Scientist: One leucine stands out on this target, the catalytic domain of a resolvase/invertase-type recombinase from Rhodobacterales. It sits on a helix, and several binder side chains crowd around it. Enzymes of this family cut and rejoin DNA.

The target: MIAALYLRSAVSDDDAIAEQRRLCTDYAEARGWRILDVIVDNGVGGIGVARGLTVLRDRIANGDAQAIIATDLARISRDPCHAHAFARFCRQHGADLCIVEHPIGLDTLLDLTDSVADYDKLYAERKNRL

The starting binder, 75 residues: SNREKAREFLYLLVQFGRHLSYEFLAFVMDKHRDIFGPASKNPELVKKIFDIIRSDDGSSPDEKVDRALKIIEAQ

Co-folded model of the target and the binder:
């Protein structure tokens, strides 16, 4: 298994990044996984598309990384729409998402965030009738 | 178990924090009413869970999940 680590702090904080790196590295090493890349967005908020997430998506799309490791979902996104799009992207490319803090896999994330598409469709239909 | 599924969903919802809309939470809880039980049909309880998720009182994610889960299980 070849993994990429994704580390993010909303406020520039070298200690927070170092702790995330330690936790994600320990997660990969406990499994015998190779770490291809450590991608860092230090001082970058959790809404919208961060530059490191673009790099991460490239690693996934090219087949260079088969697992993405983050300490928690909020590192990747606090936005349900973006979390859904990211989870779908991982699934489409056969990549796995690994959350260090909780053994919650890609299937559970998709089960929850698939509701985003259903909710948006229902809201759009109601709005069009007005 | 439904309890463990509820815990997993609540953990993920807490990660969204203040970016979670009430309407999205209500929709999710209704869609997954087999997991969330009678609380999914009670707007006052949905509002309580919504307020826990978006609170900024220093609680950890696990503490928030535990409080929300108690509301669900009390039904």
């Amino acid at each position: 298994m070849i993994a990429a680590l994704y580390l993010r702090s909303a406020v520039s904080d070298d200690d927070a990044i170092a702790e995330q790196r330690r936790l994600c590295t320990d997660y990969a090493e406990a499994r015998g996984w190779r770490i291809l890349d450590v991608i860092v967005d230090n001082g970058v908020g959790g809404i919208g598309v961060a530059r490191g997430l673009t790099v991460l998506r490239d690693r996934i799309a090219n087949g260079d990384a088969q697992a993405i490791i983050a300490t928690d979902l909020a590192r990747i996104s606090r936005d349900p729409c973006h979390a859904h799009a990211f989870a779908r992207f991982c699934r489409q490319h056969g990549a796995d998402l690994c959350i260090v803090e909780h053994p919650i896999g890609l299937d559970t994330l998709l089960d929850l965030t698939d509701s985003v598409a259903d909710y948006d469709k229902l809201y759009a239909e109601r709005k069009n009738r007005l | 178990s439904n309890r463990e599924k509820a815990r997993e969903f609540l953990y993920l919802l807490v990660q969204f924090g203040r970016h979670l809309s009430y309407e999205f939470l209500a929709f999710v809880m209704d869609k997954h009413r087999d997991i969330f039980g009678p609380a999914s049909k009670n707007p006052e309880l949905v509002k309580k869970i919504f307020d826990i998720i978006r609170s900024d009182d220093g609680s950890s994610p696990d503490e928030k999940v535990d409080r929300a889960l108690k509301i669900i299980e009390a039904q």

Colleague: That leucine is Leu112. In the starting design the binder's Phe9, Leu12, Leu13 and Val28 all touch it. Around it lie a greasy patch (the target's Leu73, Pro80, Ile104, Leu109 and Tyr119) and some charge (Arg78, Asp111 and Asp118). Binder helices 1 and 2 cover most of this. The structures and the verdicts on binding are all computed, and nothing here has been tested at the bench.

Scientist: Start in the middle of helix 1, with Leu13 to Lys and Phe16 to Ala. Leu13 touches the target's Leu112, while Phe16 covers Leu73, Arg78, Asp79, Pro80 and Ala83.

Colleague: The pair is predicted to weaken binding greatly, so the incumbent stays. The model no longer settles on a trustworthy pose, so new contacts can't be read. Probably a charge facing a leucine and the loss of a large aromatic ring both hurt, but the variant can't divide the blame.

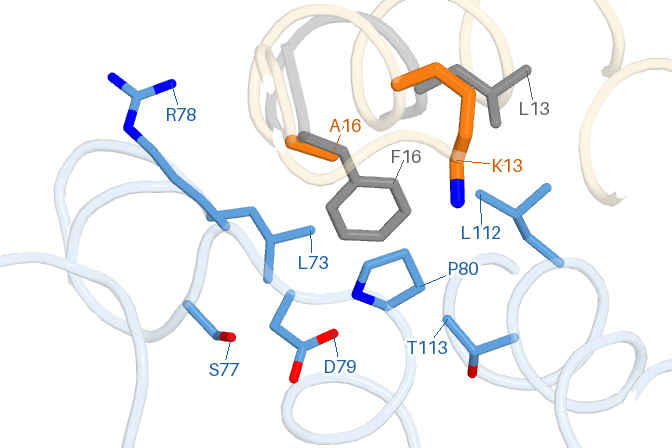
Leu13 to Lys and Phe16 to Ala laid onto the earlier design's pose, with old side chains gray, new ones orange and target residues blue, among them Leu73, Arg78, Pro80 and Leu112. The close-ups each come from a single predicted structure, whose polar contacts are dashed; some don't hold up in repeat predictions, and the text doesn't count them.

Scientist: Next, His19 to Ala and Asp62 to Glu. His19, in the loop after helix 1, lies against the target's Ile47 and Arg78. Asp62, on helix 4, hydrogen-bonds to the target's His102.

Colleague: This variant is predicted to weaken binding, and it is dropped. Ala19 has only slight contact with Arg78 and Pro80, and Glu62 finds no lasting partner. A new salt bridge from the binder's Lys5 to the target's Asp111 doesn't make up for it. The likely reason is lost contact at both ends, since alanine is too small to fill histidine's place.

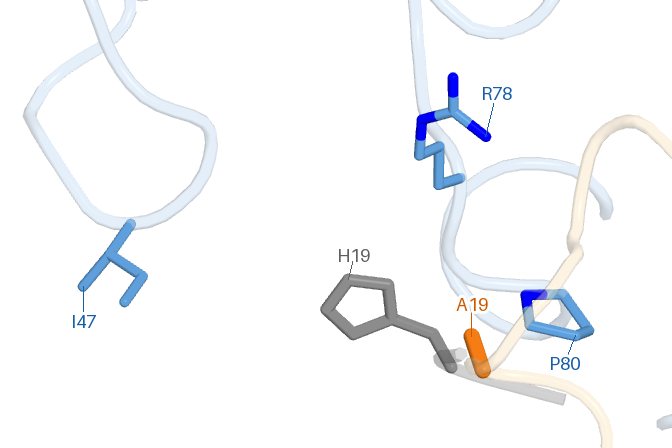
His19 to Ala, drawn with the target's Ile47, Arg78 and Pro80.

Scientist: What about Gln15 to Leu with His19 to Glu? Gln15, on helix 1, touches the target's Leu73, its side chain hydrogen-bonds to the backbone of Ala74, and its own backbone bonds to Arg78. His19 still rests on Ile47 and Arg78.

Colleague: Binding is predicted to be essentially unchanged, and the incumbent is kept. Leu15 touches Leu73, Ala74 and Arg78 without the hydrogen bonds. Glu19 meets Pro80 but sits near the target's Asp79, which has the same charge. Perhaps a gain at one position offsets a cost at the other; the pair can't show it.

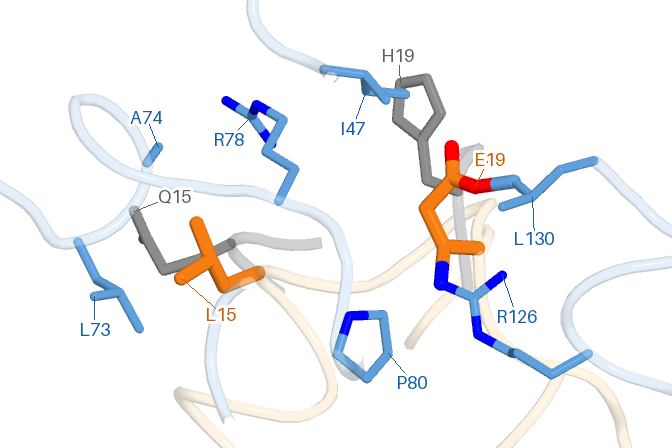
Gln15 to Leu and His19 to Glu, drawn with target residues including Leu73, Ala74, Arg78 and Pro80.

Scientist: Now Leu13 to Met and Gln15 to Tyr, against the same Leu112 contact and the same Gln15 bonds.

Colleague: Weaker binding is predicted, so neither swap is carried forward. Met13 still touches Leu112. Tyr15 touches Leu73, Ala74 and Arg78, and its side chain hydrogen-bonds to the backbone of Ala74 and Ser77. On paper that looks like a fair exchange. Elsewhere, though, Phe16 loses Leu73 and His19 loses Arg78, so the bulkier Tyr15 may be disturbing its neighbors.

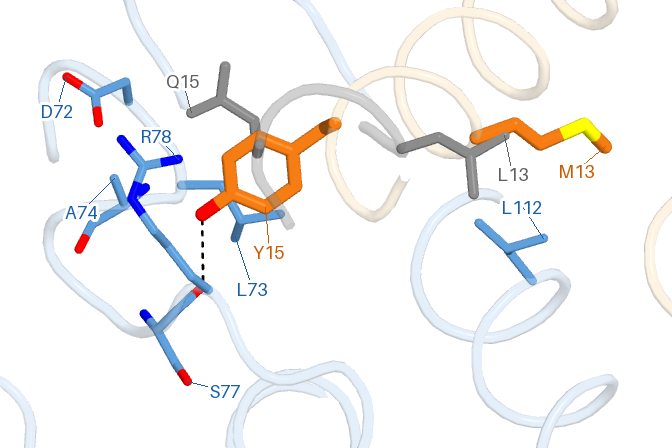
Leu13 to Met and Gln15 to Tyr, drawn with target residues including Leu73, Ala74, Ser77, Arg78 and Leu112.

Scientist: Leu12 to Lys and Leu13 to Ile. Leu12 touches the target's Ile104, Thr108, Leu109 and Leu112, and Leu13 touches Leu112.

Colleague: This one is predicted to weaken binding by a wide margin, and the incumbent holds. Lys12 does form a salt bridge with the target's Asp111 and still touches Thr108 and Leu112, while Ile13 keeps Leu112. But the whole binder sits differently, so the contacts aren't like for like. A charged side chain is probably a poor substitute for a greasy one among Ile104, Leu109 and Leu112.

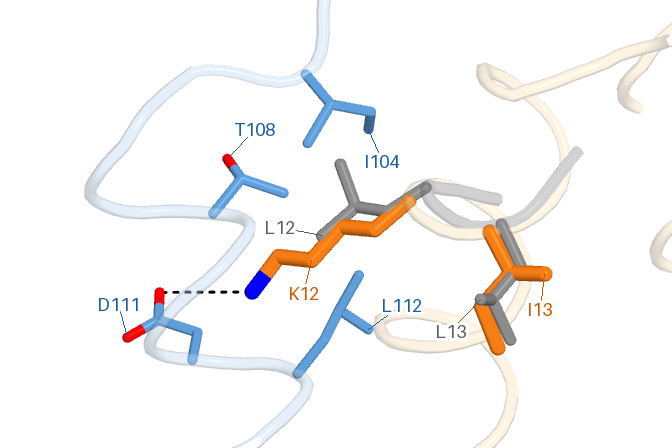
Leu12 to Lys and Leu13 to Ile, with the old binder laid onto the new pose and the target's Ile104, Thr108, Asp111 and Leu112 drawn.

Scientist: Gln15 to Lys and Phe16 to Gln, then. Gln15 has its bonds to Ala74 and Arg78, and Phe16 its broad contact from Leu73 to Ala83.

Colleague: A large loss of binding is predicted, and both swaps are dropped. Lys15 turns to a salt bridge with the target's Glu101, and Gln16 has only a faint touch on Leu112. The simplest inference is that a polar side chain at 16 can't replace the greasy contact phenylalanine makes.

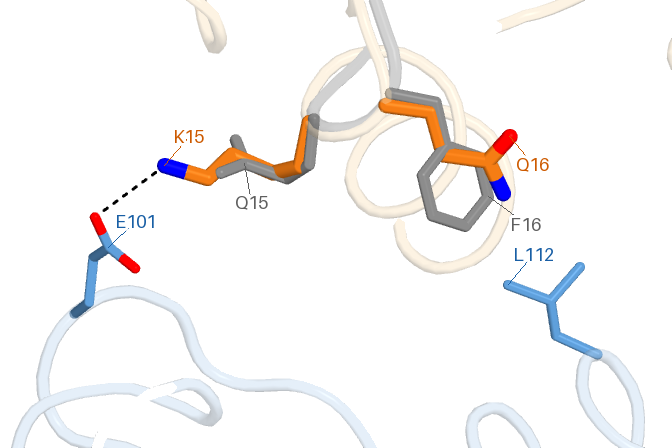
Gln15 to Lys and Phe16 to Gln, with the old binder laid onto the new pose and the target's Glu101 and Leu112 drawn.

Scientist: Two phenylalanines become tryptophan: Phe9 to Trp and Phe27 to Trp. Phe9, on helix 1, touches the target's Thr108, Asp111 and Leu112. Phe27, on helix 2, touches Ser115, Asp118 and Tyr119.

Colleague: The model expects much weaker binding, so the incumbent is unchanged. No reliable pose comes out, so there are no contacts to compare. Tryptophan is larger than phenylalanine, and one or both sites may lack the room.

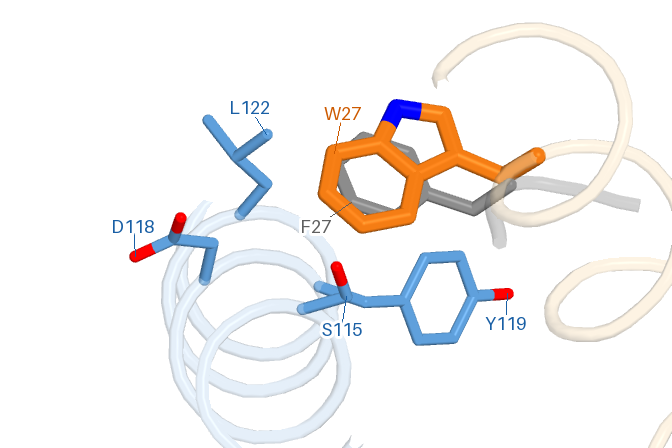
Phe27 to Trp, drawn with the target's Ser115, Asp118, Tyr119 and Leu122.

Scientist: Glu8 to Lys with Lys31 to Leu? Glu8, on helix 1, touches Ile104 and Thr108 and hydrogen-bonds to Thr108. Lys31, on helix 2, has a salt bridge with the target's Asp118.

Colleague: It is predicted to weaken binding severely, and the incumbent stays. Again the binder has no dependable placement. Leucine can't form the salt bridge with Asp118, and reversing the charge at 8 probably costs something too, but the shares are unknown.

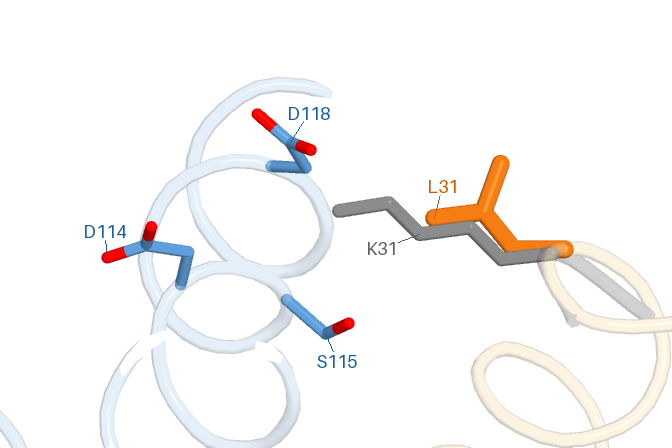
Lys31 to Leu laid onto the earlier design's pose, with the target's Asp114, Ser115 and Asp118 drawn.

Scientist: Leu13 to Gln and Phe24 to His. Leu13 touches Leu112; Phe24, on helix 2, covers the target's Pro80, Ser115, Val116 and Tyr119.

Colleague: Much poorer binding is predicted, and neither swap survives. The pose is too uncertain to interpret. Both swaps put a more polar side chain against a largely greasy surface, which is a plausible reason.

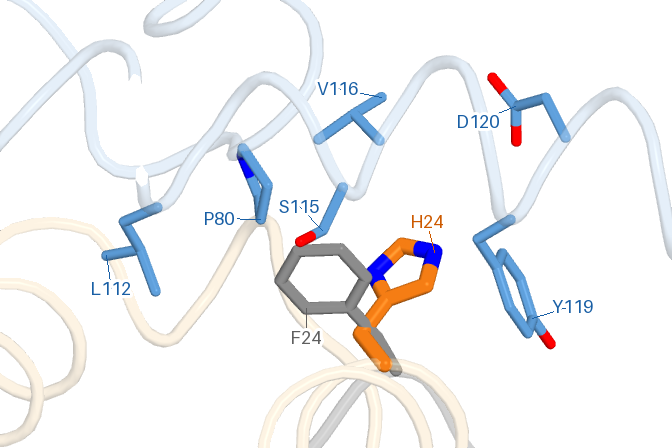
Phe24 to His laid onto the earlier design's pose, with target residues including Pro80, Leu112, Val116 and Tyr119 drawn.

Scientist: Back to the start of helix 1: Glu8 to Asp and Phe9 to Asn. Glu8 has Ile104 and Thr108; Phe9 has Thr108, Asp111 and Leu112.

Colleague: This variant is predicted to weaken binding, though less drastically than the last few. The incumbent remains. Asp8 hydrogen-bonds to the target's His102 and touches Ile104, but gives up Thr108. Asn9 keeps only a trace of contact with Leu112, probably because it is small and polar.

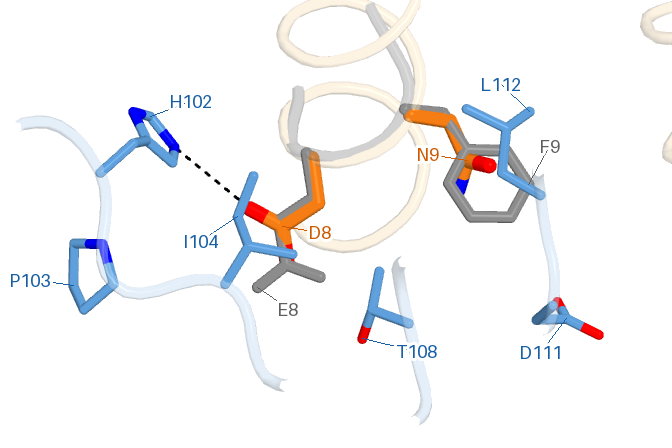
Glu8 to Asp and Phe9 to Asn, drawn with target residues including His102, Ile104, Thr108 and Leu112.

Scientist: The same two positions with other side chains: Glu8 to Val and Phe9 to Tyr.

Colleague: Binding is predicted to fall sharply, and the incumbent is kept. Val8 still touches Ile104 and Thr108 but can't hydrogen-bond through its side chain. Tyr9 keeps Leu112 and loses Thr108 and Asp111. Nearby, Leu13 loses Leu112 as well. The missing hydrogen bond at 8 may matter, but the variant doesn't isolate it.

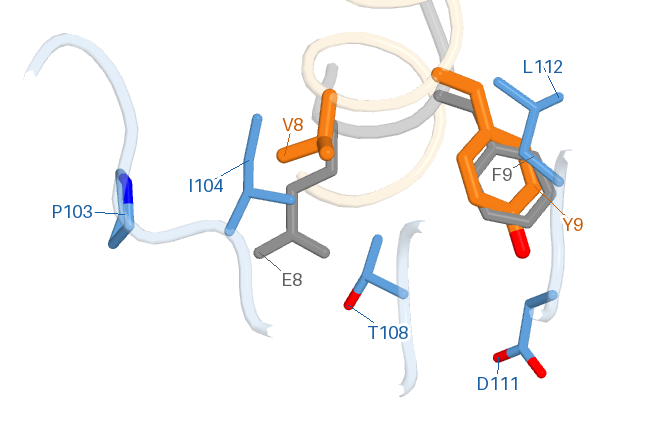
Glu8 to Val and Phe9 to Tyr, drawn with target residues including Ile104, Thr108, Asp111 and Leu112.

Scientist: Gln15 to Asp and Phe27 to Lys. Gln15 meets Leu73, Ala74 and Arg78; Phe27 meets Ser115, Asp118 and Tyr119.

Colleague: The prediction is a large loss of binding, so both are discarded. No pose can be trusted. Two greasy contacts, with Leu73 and with Tyr119, are each faced with a charged side chain, which is probably unfavorable.

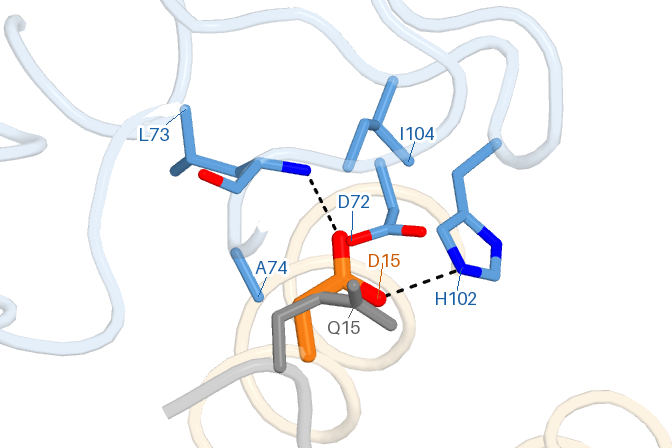
Gln15 to Asp, drawn with target residues including Leu73, Ala74, His102 and Ile104.

Scientist: Gln15 to Tyr returns, now with Glu23 to Phe. Glu23, on helix 2, lies against the target's Tyr119.

Colleague: The pair is predicted to weaken binding, and the incumbent stands. Tyr15 again hydrogen-bonds through its side chain to the backbone of Ala74 and Ser77, and Phe23 still touches Tyr119. As before with Tyr15, His19 loses Arg78. Crowding by the larger ring is a reasonable guess, no more.

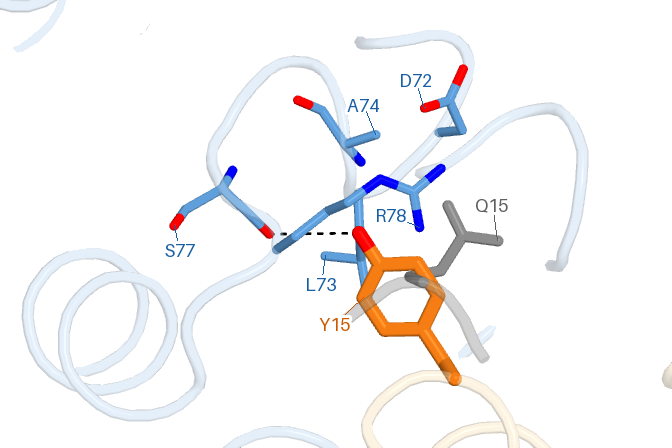
Gln15 to Tyr, drawn with target residues including Leu73, Ala74, Ser77 and Arg78.

Scientist: Leu12 to Ile and Phe16 to Leu keep both positions greasy. Leu12 touches Ile104, Thr108, Leu109 and Leu112; Phe16 touches Leu73, Arg78, Asp79, Pro80 and Ala83.

Colleague: Even so, binding is predicted to weaken greatly, and neither is carried forward. The pose isn't reliable. Leucine is smaller than phenylalanine and has no ring, so it may leave the site at 16 underfilled. Whether Ile12 shares the blame is open.

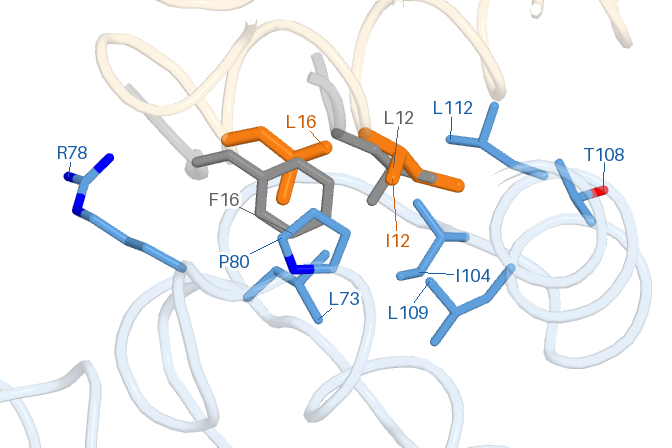
Leu12 to Ile and Phe16 to Leu, drawn with target residues including Leu73, Pro80, Ile104, Leu109 and Leu112.

Scientist: His19 to Phe and Phe27 to Leu. His19 rests on Ile47 and Arg78, and Phe27 on Ser115, Asp118 and Tyr119.

Colleague: This variant is predicted to strengthen binding, and it becomes the incumbent, carrying Phe19 and Leu27. Phe19 keeps both of histidine's contacts, Leu27 keeps only Tyr119, and Leu12 now reaches Leu73. A greasier ring probably suits Ile47, but the contacts don't show why a smaller side chain at 27 would help.

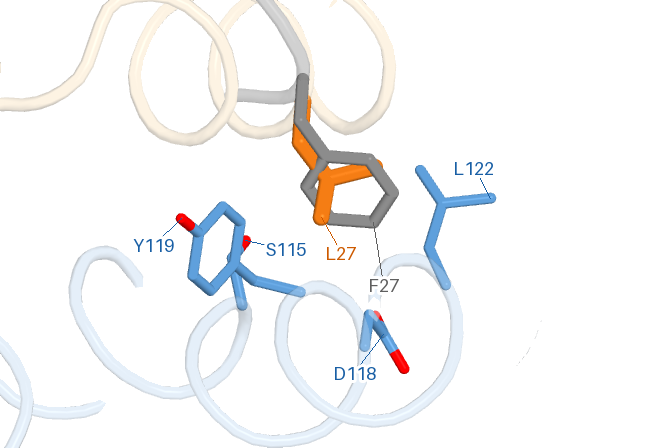
Phe27 to Leu, drawn with the target's Ser115, Asp118, Tyr119 and Leu122.

Scientist: On that incumbent, Gln15 to Val and Leu27 back to Phe. Gln15 touches Leu73 and hydrogen-bonds to the backbone of Ala74; Leu27 touches Tyr119.

Colleague: Binding is predicted to weaken, so Gln15 and Leu27 stay. Val15 touches Leu73 and Ala74, and its backbone bonds to Arg78. Phe27 regains Ser115 and Asp118, yet the variant still loses. More contacts at 27 evidently don't guarantee a better prediction, and the contacts alone don't explain the result.

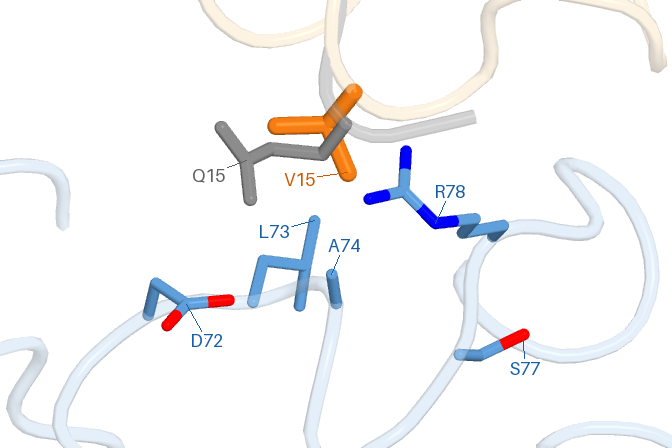
Gln15 to Val, drawn with target residues including Leu73, Ala74, Ser77 and Arg78.

Scientist: Phe9 to Met and Leu12 to Ile. Phe9 touches Thr108, Asp111 and Leu112; Leu12 now touches Leu73, Ile104, Thr108, Leu109 and Leu112.

Colleague: The pair is predicted to strengthen binding, and both swaps join the incumbent. Met9 keeps Thr108 and Leu112 but leaves Asp111, and Ile12 keeps every contact. Glu8 also gains a side-chain hydrogen bond to the backbone of the target's Gly105. Methionine is flexible and greasy, which may suit Leu112. Since Ile12 is tolerated here, Leu16 looks the likelier culprit in the earlier pair, though the backgrounds differ.

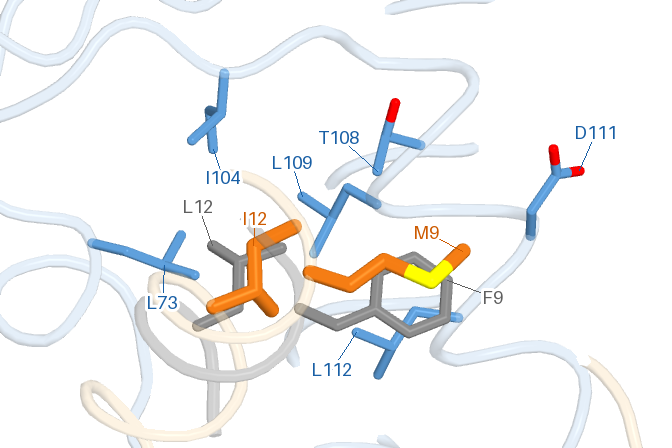
Phe9 to Met and Leu12 to Ile, drawn with target residues including Leu73, Ile104, Thr108, Leu109 and Leu112.

Scientist: Gln15 to Phe and Gly17 to Asp. Gln15 touches Leu73, its side chain bonds to the backbone of Leu73 and Ala74, and its backbone bonds to Arg78. Gly17, in the loop, has only marginal contact with Arg78.

Colleague: It is predicted to weaken binding greatly, so the incumbent is unchanged. Phe15 touches Leu73, Ala74 and Arg78 but makes no hydrogen bonds, and Asp17 has no steady contact. Glu8 also loses Ile104. A large ring at 15 may crowd the site, but replacing a loop glycine could be just as costly.

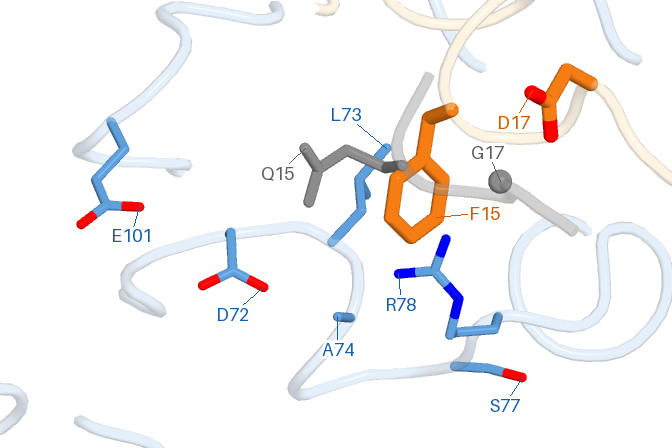
Gln15 to Phe and Gly17 to Asp, drawn with target residues including Leu73, Ala74, Arg78 and Glu101.

Scientist: Asn2 to Leu and Gln15 to Val. Asn2, near the start of helix 1, has no steady contact with the target. Gln15 has the contacts just described.

Colleague: The variant is predicted to strengthen binding, and both swaps are kept. Val15 touches Leu73 and Ala74 without hydrogen bonds, and Leu2 still touches nothing steadily. Glu8 and Tyr11 now reach the target's Pro103, and Lys31 again has its salt bridge with Asp118. A small greasy side chain plausibly suits Leu73 and Ala74, but the contacts don't explain what Leu2 adds.

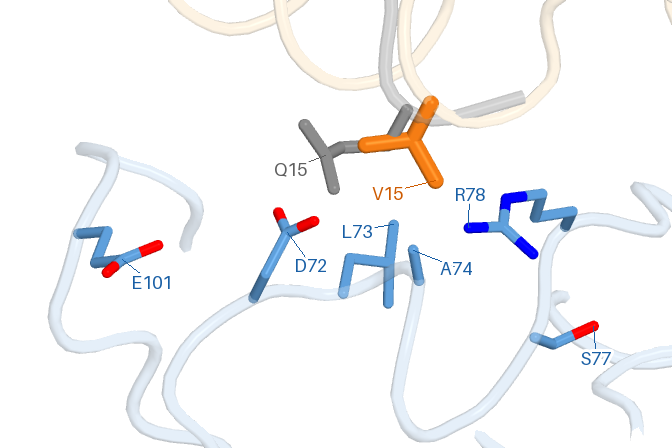
Gln15 to Val, drawn with target residues including Leu73, Ala74, Arg78 and Glu101.

Scientist: Which design is the overall best, then?

Colleague: That last one, with Leu2, Met9, Ile12, Val15, Phe19 and Leu27. It is predicted to bind far more strongly than the start, in a pose the model holds with confidence.

The final binder: SLREKAREMLYILVVFGRFLSYEFLALVMDKHRDIFGPASKNPELVKKIFDIIRSDDGSSPDEKVDRALKIIEAQ

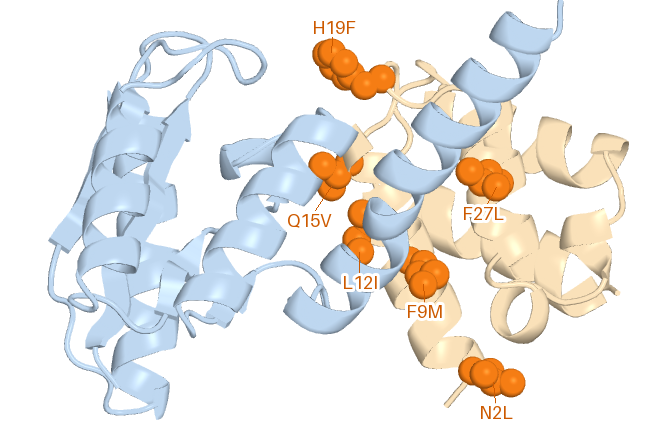
The whole final complex, target pale blue and binder pale orange, with the side chains that differ from the start as orange spheres.

Scientist: So what does this target want from a binder?

Colleague: The predictions favor a greasy core on helix 1. Position 12 wants leucine or isoleucine against Ile104, Leu109 and Leu112, and 13 does best as the original leucine. Position 16 wants phenylalanine; alanine, glutamine and leucine all came with large predicted losses, though always beside another swap. Position 9 favors methionine, while tryptophan, tyrosine and asparagine all sit in losing pairs.

Scientist: And position 15?

Colleague: Small and greasy looks best there, with doubt: valine loses in one pair and wins in another. Tyrosine, phenylalanine and either charge appear only in weaker variants.

Scientist: What about the loop and helix 2?

Colleague: Phenylalanine at 19 suits Ile47 and Arg78. On helix 2, Phe24 should stay aromatic and greasy over Pro80, Val116 and Tyr119, and leucine is favored at 27, where tryptophan and lysine fare badly.

Scientist: Where does charge belong?

Colleague: At the edges. Glu8 can hydrogen-bond to Thr108 and the backbone of Gly105, and aspartate, valine and lysine there all appear in weaker variants. Lys31 pairs with Asp118. What the predictions advise against is charge facing Leu112 or Leu73, oversized rings at 9, 15 and 27, and trusting a new hydrogen bond or salt bridge to pay for lost greasy contact.